User: The target is a DUF4760 domain-containing protein from Actinomycetes.

Target sequence: MEFRGHLTTVVAGIGEEPSERVGIEALSPKYRDSVYTVCYFFDYLGVLLAFGMIEKDVIVSALGTHIMRVWYLLQPYIVAERVYRERVCPVDAPAGFLVYFEYLVVLVRKSGGRNASEVIVRRLGIPHLDTPAATGATRA

Starting nanobody, numbered sequentially: QVQLQESGGGLVQPGGSLRLSCAASGTSFRDGTKGWYRQAPGKERELVASIYIDDGTRYAESVEGRFTISRDNVKNTLYLQMNSLKPEDTAMYYCRDWLSGSWGQGTQVTVSS

Here is the predicted structure of the unmutated complex.
Amino acid sequence: MEFRGHLTTVVAGIGEEPSERVGIEALSPKYRDSVYTVCYFFDYLGVLLAFGMIEKDVIVSALGTHIMRVWYLLQPYIVAERVYRERVCPVDAPAGFLVYFEYLVVLVRKSGGRNASEVIVRRLGIPHLDTPAATGATRA
Amino acid sequence: QVQLQESGGGLVQPGGSLRLSCAASGTSFRDGTKGWYRQAPGKERELVASIYIDDGTRYAESVEGRFTISRDNVKNTLYLQMNSLKPEDTAMYYCRDWLSGSWGQGTQVTVSS
């Protein structure tokens, strides 16, 4: 199943309860595979952002809404997995489960969810004018 | 680096209350998951309460209904309101910033007659 299919499964809603006893492994294979695939995709994206390999404005404009929605939909499962890991491997959580995904979410929140038009205007350097309308702006 | 400092611990009688504070400096403390942990002598450190990016909260079963975690984003401070304290709540209490992995130095809470 390609990434878009996993993302669709997550956005449609996980039909099973989170488990602090077993973590994400308690989910049926369909949901478990989609949760892991989507979570690790965004965690890796967070790593790239944290090490300066991609621009924050690119991430916010292209993926900001998906990052926020996916995080809030998956947070109960992420928290349950963190609880599970702290119980079974307390000394083995050197970076914490999905800490870079959470970092990504925090940075997107601080950006205020700016749309592509606002980012493009800022990048074009129009310092003498107020920001044009948020949508429908034409590239110069 | 995030630097964390707990305060508000002390000696209290059973049934009493305390409010712990955790002040942060460095980077923003108000974002991301925060938590309170405790460690009694000879025991492993355990999670007591968490507060998430959406202000949702979670508590250990042993403290649910008695403790309340909160934060003040203006003061950059995390709180733990502890009510109906019991001798088994005696421990060193630590705050943690999940995003940075930082811990405070701890504040002692002692519940004794």
């Amino acid at each position: 199943m390609e990434f878009r299919g996993h993302l669709t499964t997550v956005v449609a809603g996980i039909g099973e309860e989170p488990s602090e006893r077993v973590g994400i492994e308690a989910l049926s294979p369909k949901y478990r595979d989609s949760v892991y695939t989507v979570c690790y995709f965004f965690d890796y994206l967070g790593v790239l952002l944290a090490f300066g390999m991609i621009e924050k404005d690119v991430i916010v404009s292209a993926l900001g809404t998906h990052i926020m929605r996916v995080w809030y939909l998956l947070q109960p499962y992420i928290v349950a997995e963190r609880v599970y890991r702290e119980r079974v491997c307390p000394v083995d959580a050197p970076a914490g489960f999905l800490v870079y995904f959470e970092y990504l979410v925090v940075l997107v929140r601080k950006s205020g969810g700016r749309n592509a038009s606002e980012v493009i205007v800022r990048r074009l350097g129009i310092p003498h004018l107020d920001t044009p309308a948020a949508t429908g702006a034409t590239r110069a | 680096q995030v630097q964390l400092q707990e305060s508000g611990g002390g000696l209290v009688q059973p049934g009493g209350s305390l409010r712990l504070s955790c002040a942060a400096s460095g980077t923003s403390f108000r974002d991301g998951t925060k938590g309170w942990y405790r460690q009694a002598p000879g025991k492993e450190r355990e999670l007591v309460a968490s507060i998430y990016i959406d202000d949702g909260t979670r508590y250990a079963e042993s403290v649910e209904g008695r403790f309340t975690i909160s934060r003040d984003n203006v003061k950059n401070t995390l709180y733990l309101q502890m009510n109906s304290l019991k001798p088994e709540d005696t421990a060193m209490y630590y705050c943690r910033d999940w995003l940075s992995g930082s811990w405070g130095q701890g504040t002692q809470v002692t519940v004794s007659s």

Reply: All structures and outcomes here are computed, and none is confirmed by experiment.

User: Say what D31V with I53W does to the predicted interaction with the target.

Reply: The pair loosens it. The binder loses a charge in CDR1 and gains a bulky ring in CDR2. Neither the start nor this variant docks reliably, so contacts cannot explain the loss.

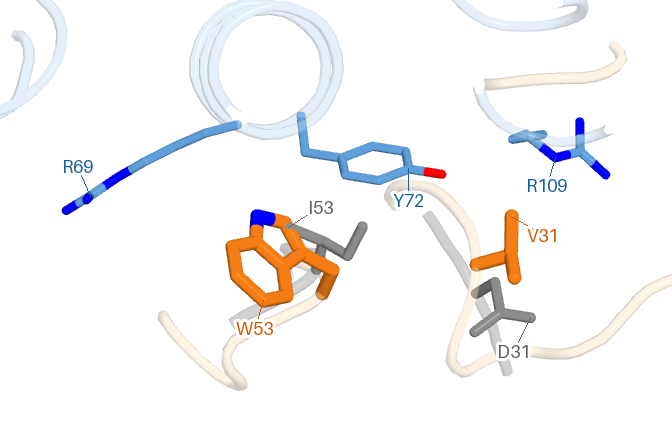
I53W and D31V near target Arg69, Tyr72 and Arg109, the old binder overlaid on the new pose, with old side chains gray, new ones orange and target residues blue. In every panel, a dashed line is a polar contact in that particular model; some don't hold up in repeat predictions, and the text doesn't count them.

User: Gain, loss or no change from L99V?

Reply: A predicted loss. This CDR3 side chain becomes shorter, but the binder's placement remains too uncertain to say why that hurts.

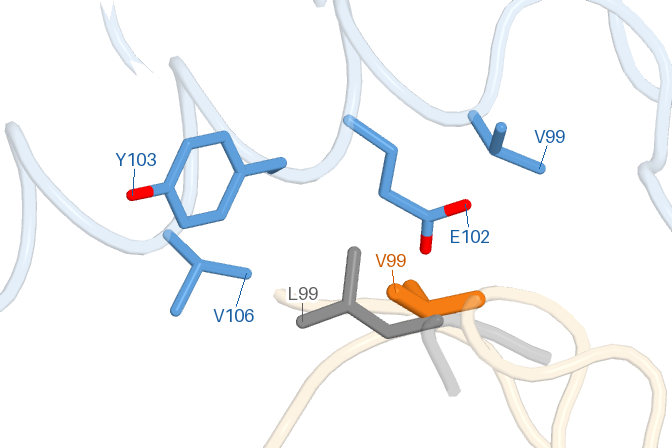
L99V beside target Val99, Glu102, Tyr103 and Val106.

User: With D54W and L99K, does the binder become less sticky toward the target?

Reply: Yes, it is predicted to be less sticky. CDR2 gains an aromatic ring and CDR3 a positive charge, still with no trustworthy pose. The start remains the working design.

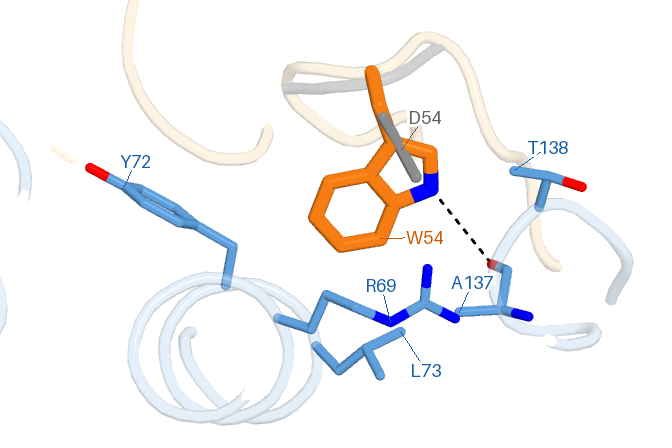
D54W near target Arg69, Tyr72 and Leu73, the old binder overlaid on the new pose.

User: Does R30S with D54W impair binding?

Reply: No, predicted binding improves, and this becomes the working design. A credible pose appears, with the binder's Trp54 against Met68, Trp71 and Tyr72 on a target helix, a greasy patch that plausibly suits tryptophan better than aspartate. Ser30 in CDR1 only grazes target Val106. D54W also appears in the previous, weaker variant, so neither mutation can take sole credit.

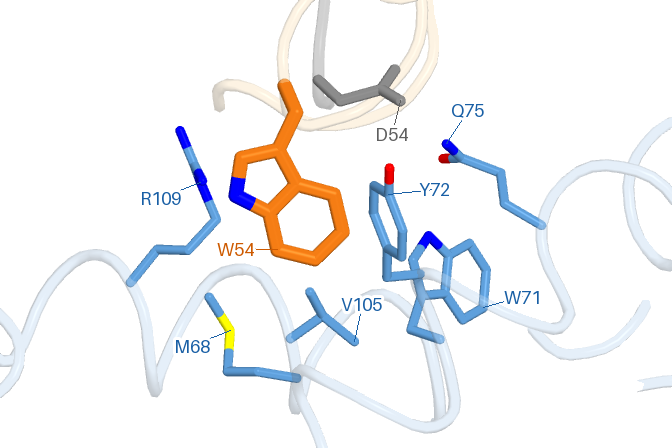
D54W among target Met68, Trp71, Tyr72 and Gln75.

User: What do T33N and I53L do to the interaction?

Reply: They loosen it greatly in the prediction, and the pose becomes unreliable. In the working design, Thr33 in CDR1 hydrogen-bonds to target Glu102 through side chain and backbone. Ile53 rests on target Trp71, Val105 and Arg109, its backbone bonding to Gln75. Both replacements remove a branch next to the backbone, which may spoil the fit, but their effects cannot be separated.

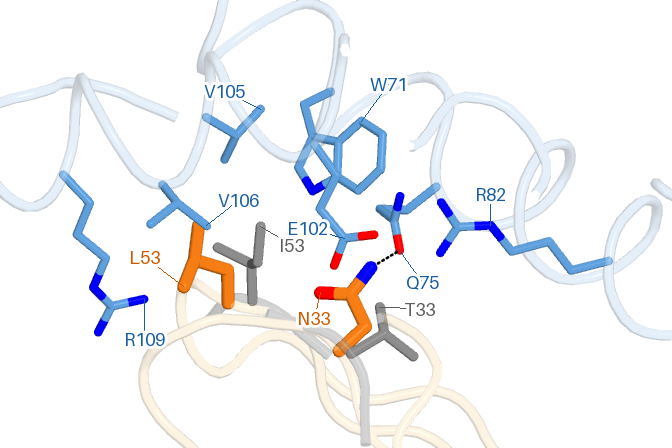
I53L and T33N with target Trp71, Gln75, Glu102, Val105 and Arg109.

User: Gain, loss or no change from W98L?

Reply: A predicted gain, which is carried forward. In CDR3, Trp98 lies against target Arg82 and Glu86; Leu98 keeps Arg82 and meets Val99 in place of Glu86. The smaller aliphatic side chain may nestle better there. Elsewhere, binder Ser30 settles onto target Val106, while binder Tyr52 leaves Gln75.

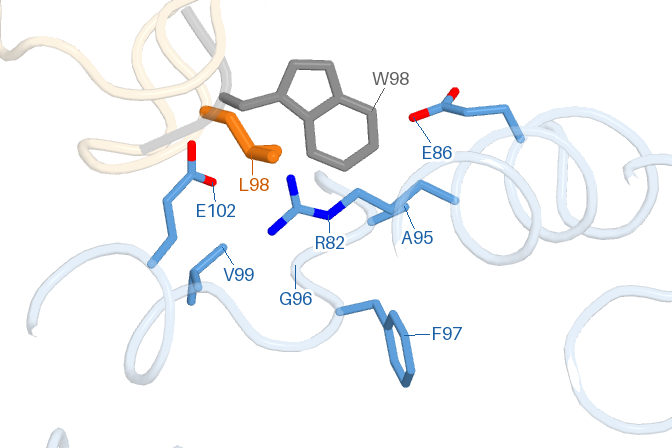
W98L near target Arg82, Glu86 and Val99.

User: Does D31N make the binder less sticky?

Reply: Yes, far less, by prediction. The binder's Asp31 forms a salt bridge with target Arg109, and with asparagine no dependable pose remains. The two side chains are similar in size, so the negative charge is probably what matters.

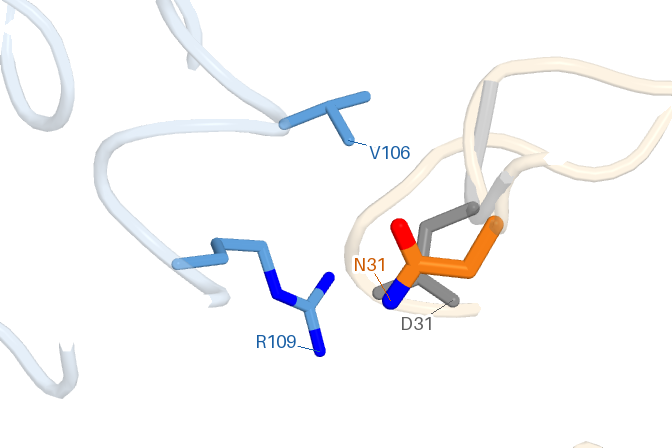
D31N beside target Val106 and Arg109.

User: Does G32T impair binding?

Reply: Yes, predicted binding is severely impaired. Gly32 in CDR1 just brushes target Glu102 and Val106, whereas threonine presses on Glu102. Binder Asp31 gains contact with target Val106, and Ile53 with Trp71 and Val106, but Ser30 loses Val106, Ile53 loses Arg109 and Leu99 loses Glu102. This reshuffling suggests there is little room for a side chain here.

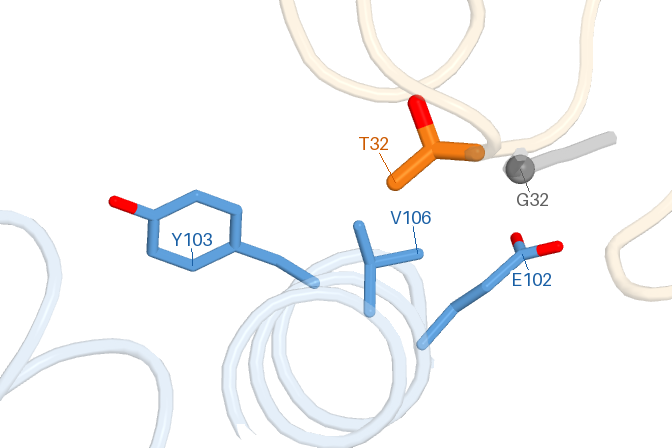
G32T facing target Glu102, Tyr103 and Val106.

User: Say what Y52D does to the interaction.

Reply: It is predicted to loosen it sharply. Tyr52 in CDR2 covers target Val79, and with aspartate the docking becomes uncertain. A short, charged group is probably a poor substitute for a ring over that nonpolar spot.

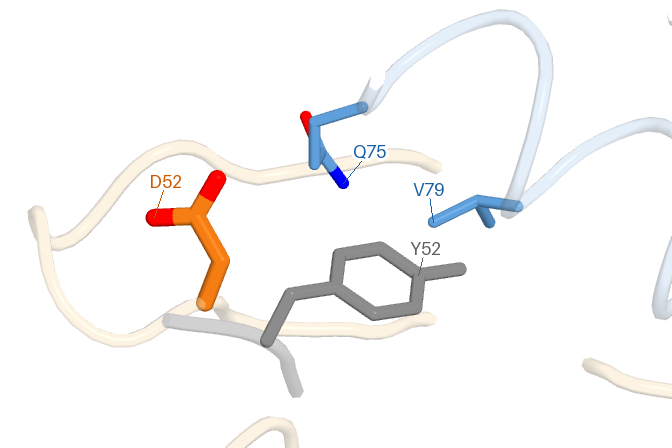
Y52D next to target Gln75 and Val79.

User: Gain, loss or no change from I53T?

Reply: A large predicted loss. The binder's Ile53 lies against target Glu102, Val105 and Arg109. Threonine keeps only Arg109 of these, although its backbone bonds to Gln75. Binder Arg58 also gains target Val79, and Ser30 loses Val106. Threonine branches like isoleucine, so the likely deficit is nonpolar bulk.

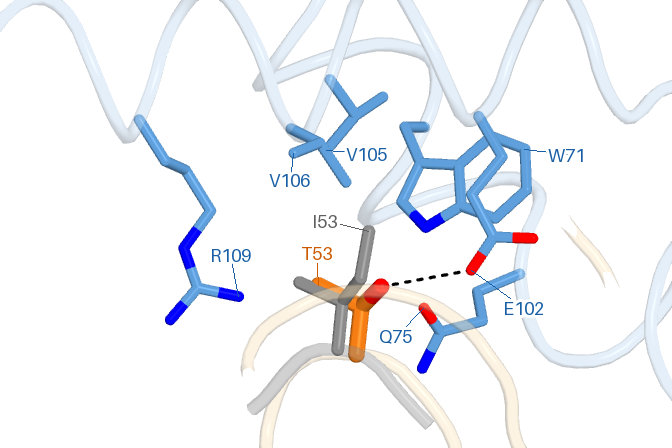
I53T with target Gln75, Glu102, Val105 and Arg109.

User: With S30V and L99M, is the binder less sticky?

Reply: Yes, it is expected to be much less sticky. The binder's Val30 touches target Val106 just as serine does. Its Leu99 contacts target Val99 and Glu102, but methionine keeps only Glu102, and neighbouring Leu98 loses Val99 too. Binder Tyr52 and Ile53 pick up Gln75 and Trp71, respectively. Uncovering target Val99 may be the cost, though neither mutation is tested alone.

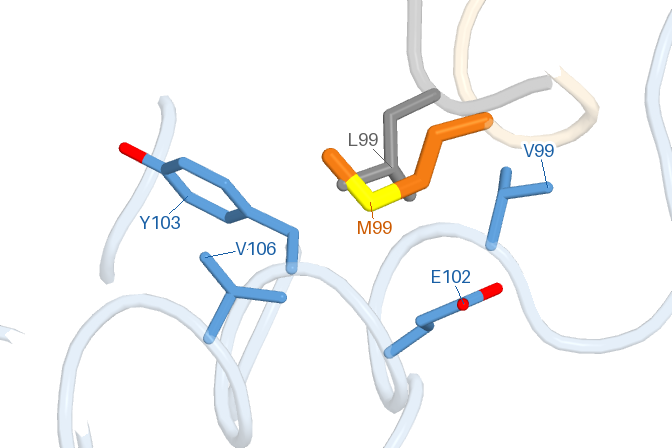
L99M near target Val99, Glu102, Tyr103 and Val106.

User: Do Y52N and W54H impair binding?

Reply: Yes, heavily, according to the prediction, and no convincing pose survives. The binder's Tyr52 covers target Val79, and its Trp54 covers Met68, Trp71 and Tyr72. Smaller, more polar replacements presumably bury less of this surface, though either could be responsible.

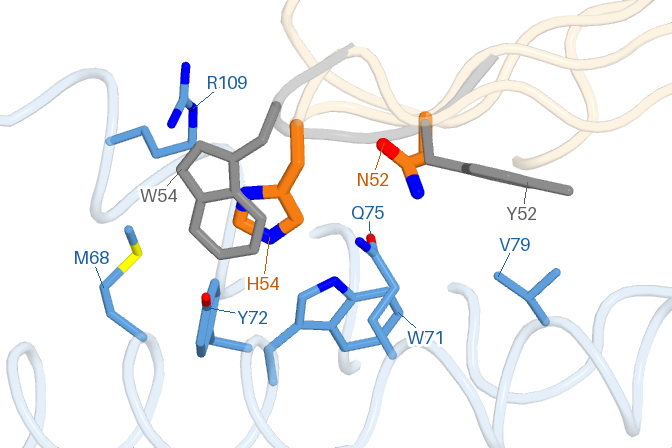
W54H and Y52N near target Met68, Trp71, Tyr72 and Val79, the variant overlaid on the working design's pose.

User: What do T33N and L98Y do to the interaction?

Reply: They greatly loosen the modelled interaction and leave the placement in doubt. The binder's Thr33 now hydrogen-bonds to target Arg82 as well as Glu102, and Leu98 sits against Arg82 and Val99. Asparagine may misalign those bonds, or tyrosine may bring back unwelcome bulk. Both T33N variants fare badly, but each carries a second mutation.

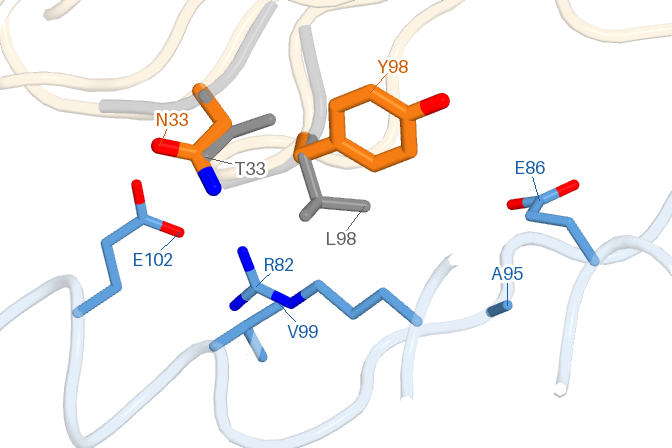
L98Y and T33N near target Arg82, Val99 and Glu102, the variant overlaid on the working design's pose.

User: Gain, loss or no change from R58W?

Reply: A predicted gain, making this the working design. Arg58 in CDR2 forms a salt bridge with Glu20 on a target loop. Tryptophan stays against Glu20, hydrogen-bonds to it and also reaches Val83. Framework Leu47 gains contact with target Glu86, while Ser30 loses Val106. Keeping a polar bond while adding nonpolar packing seems to outweigh the lost charge pair.

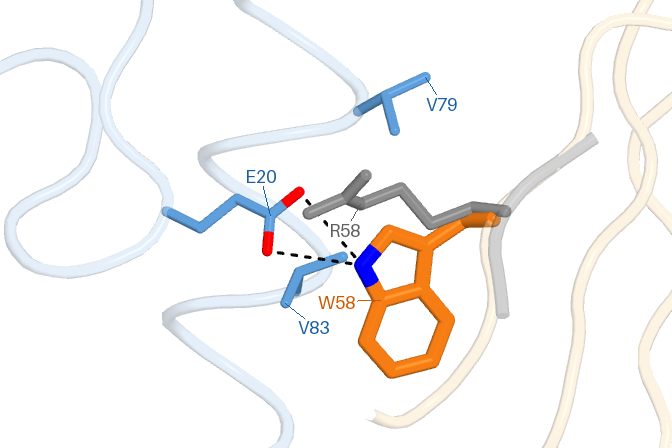
R58W with target Glu20, Val79 and Val83.

User: Does D31G make the binder less sticky?

Reply: Yes, far less sticky in the prediction, with no settled pose. Glycine cannot form the salt bridge to target Arg109, which fits the reading from D31N.

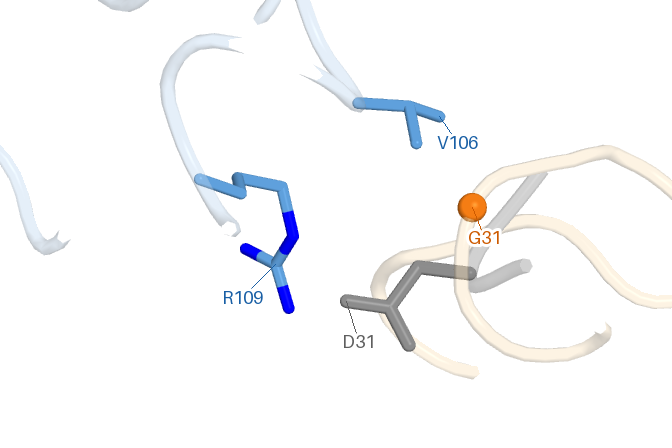
D31G near target Val106 and Arg109, the variant overlaid on the working design's pose.

User: Does Y52T impair binding?

Reply: Yes, predicted binding drops steeply and the docking turns unreliable. The binder's Tyr52 now spans target Gln75 and Val79. Threonine keeps a hydroxyl and adds no charge, yet it fares poorly like aspartate, which points to the ring's size and reach.

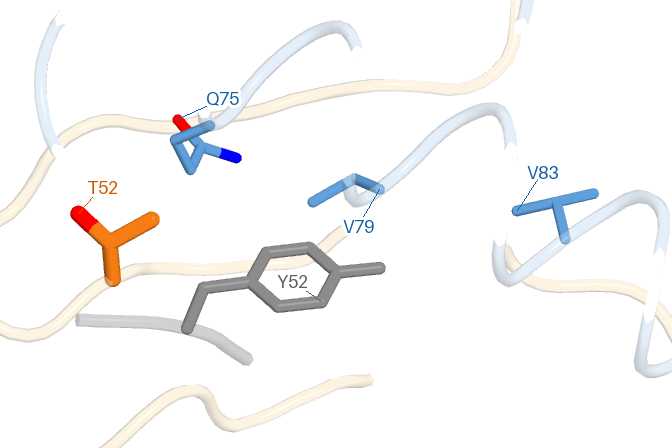
Y52T beside target Gln75, Val79 and Val83.

User: Say what D31Y does to the interaction.

Reply: It loosens the predicted interaction drastically, again without a credible pose. Tyrosine could in principle stack against target Arg109, but that apparently cannot replace the salt bridge.

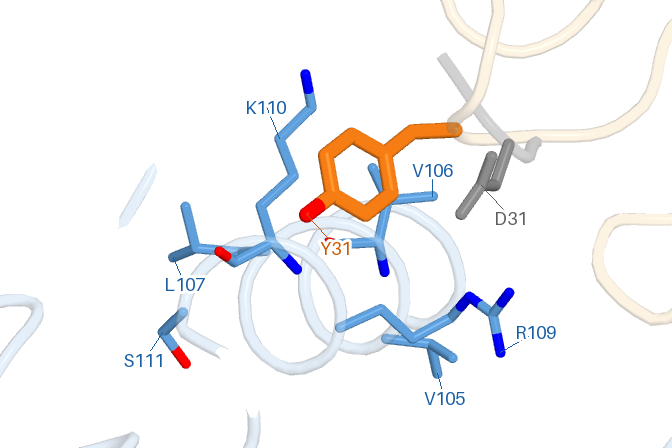
D31Y near target Val106, Arg109 and Lys110, the variant overlaid on the working design's pose.

User: Which design is best overall, and what does this target want?

Reply: The best carries R30S, D54W, W98L and R58W. It is predicted to bind far better than the start, with a well-defined interface.

Its sequence: QVQLQESGGGLVQPGGSLRLSCAASGTSFSDGTKGWYRQAPGKERELVASIYIWDGTWYAESVEGRFTISRDNVKNTLYLQMNSLKPEDTAMYYCRDLLSGSWGQGTQVTVSS

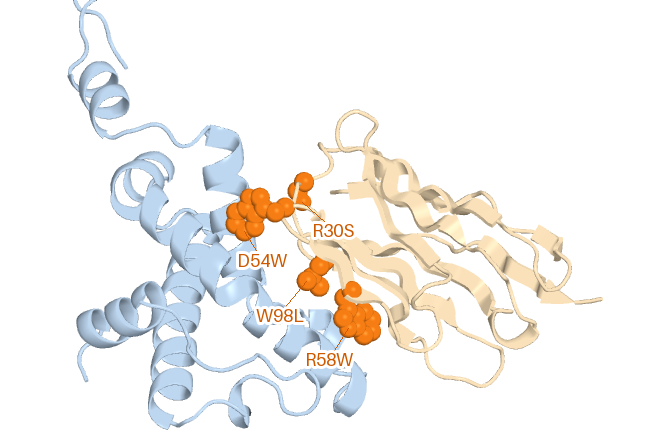
The final complex, target pale blue and binder pale orange, with side chains that differ from the start as orange spheres.

The predictions favor large nonpolar side chains in CDR2 over a mostly helical target surface: Tyr52 on Gln75 and Val79, Ile53 between Trp71 and Val105, Trp54 on Met68, Trp71 and Tyr72, and Trp58 on Glu20 and Val83. In CDR3, they favor the binder's Leu98 and Leu99 around target Val99.

In CDR1, they favor Asp31 paired with target Arg109, a tiny Gly32, and Thr33 bonding to target Arg82 and Glu102, though the evidence at 33 comes only from paired mutations. Binder Tyr37 and Arg96 add hydrogen bonds to target Glu86 and the Pro94 backbone, respectively, but are never varied.

The changes to avoid, as far as the predictions go, are removing the charge at binder position 31, enlarging 32, putting small polar residues at 52 or 53, and returning to a bulky ring at 98.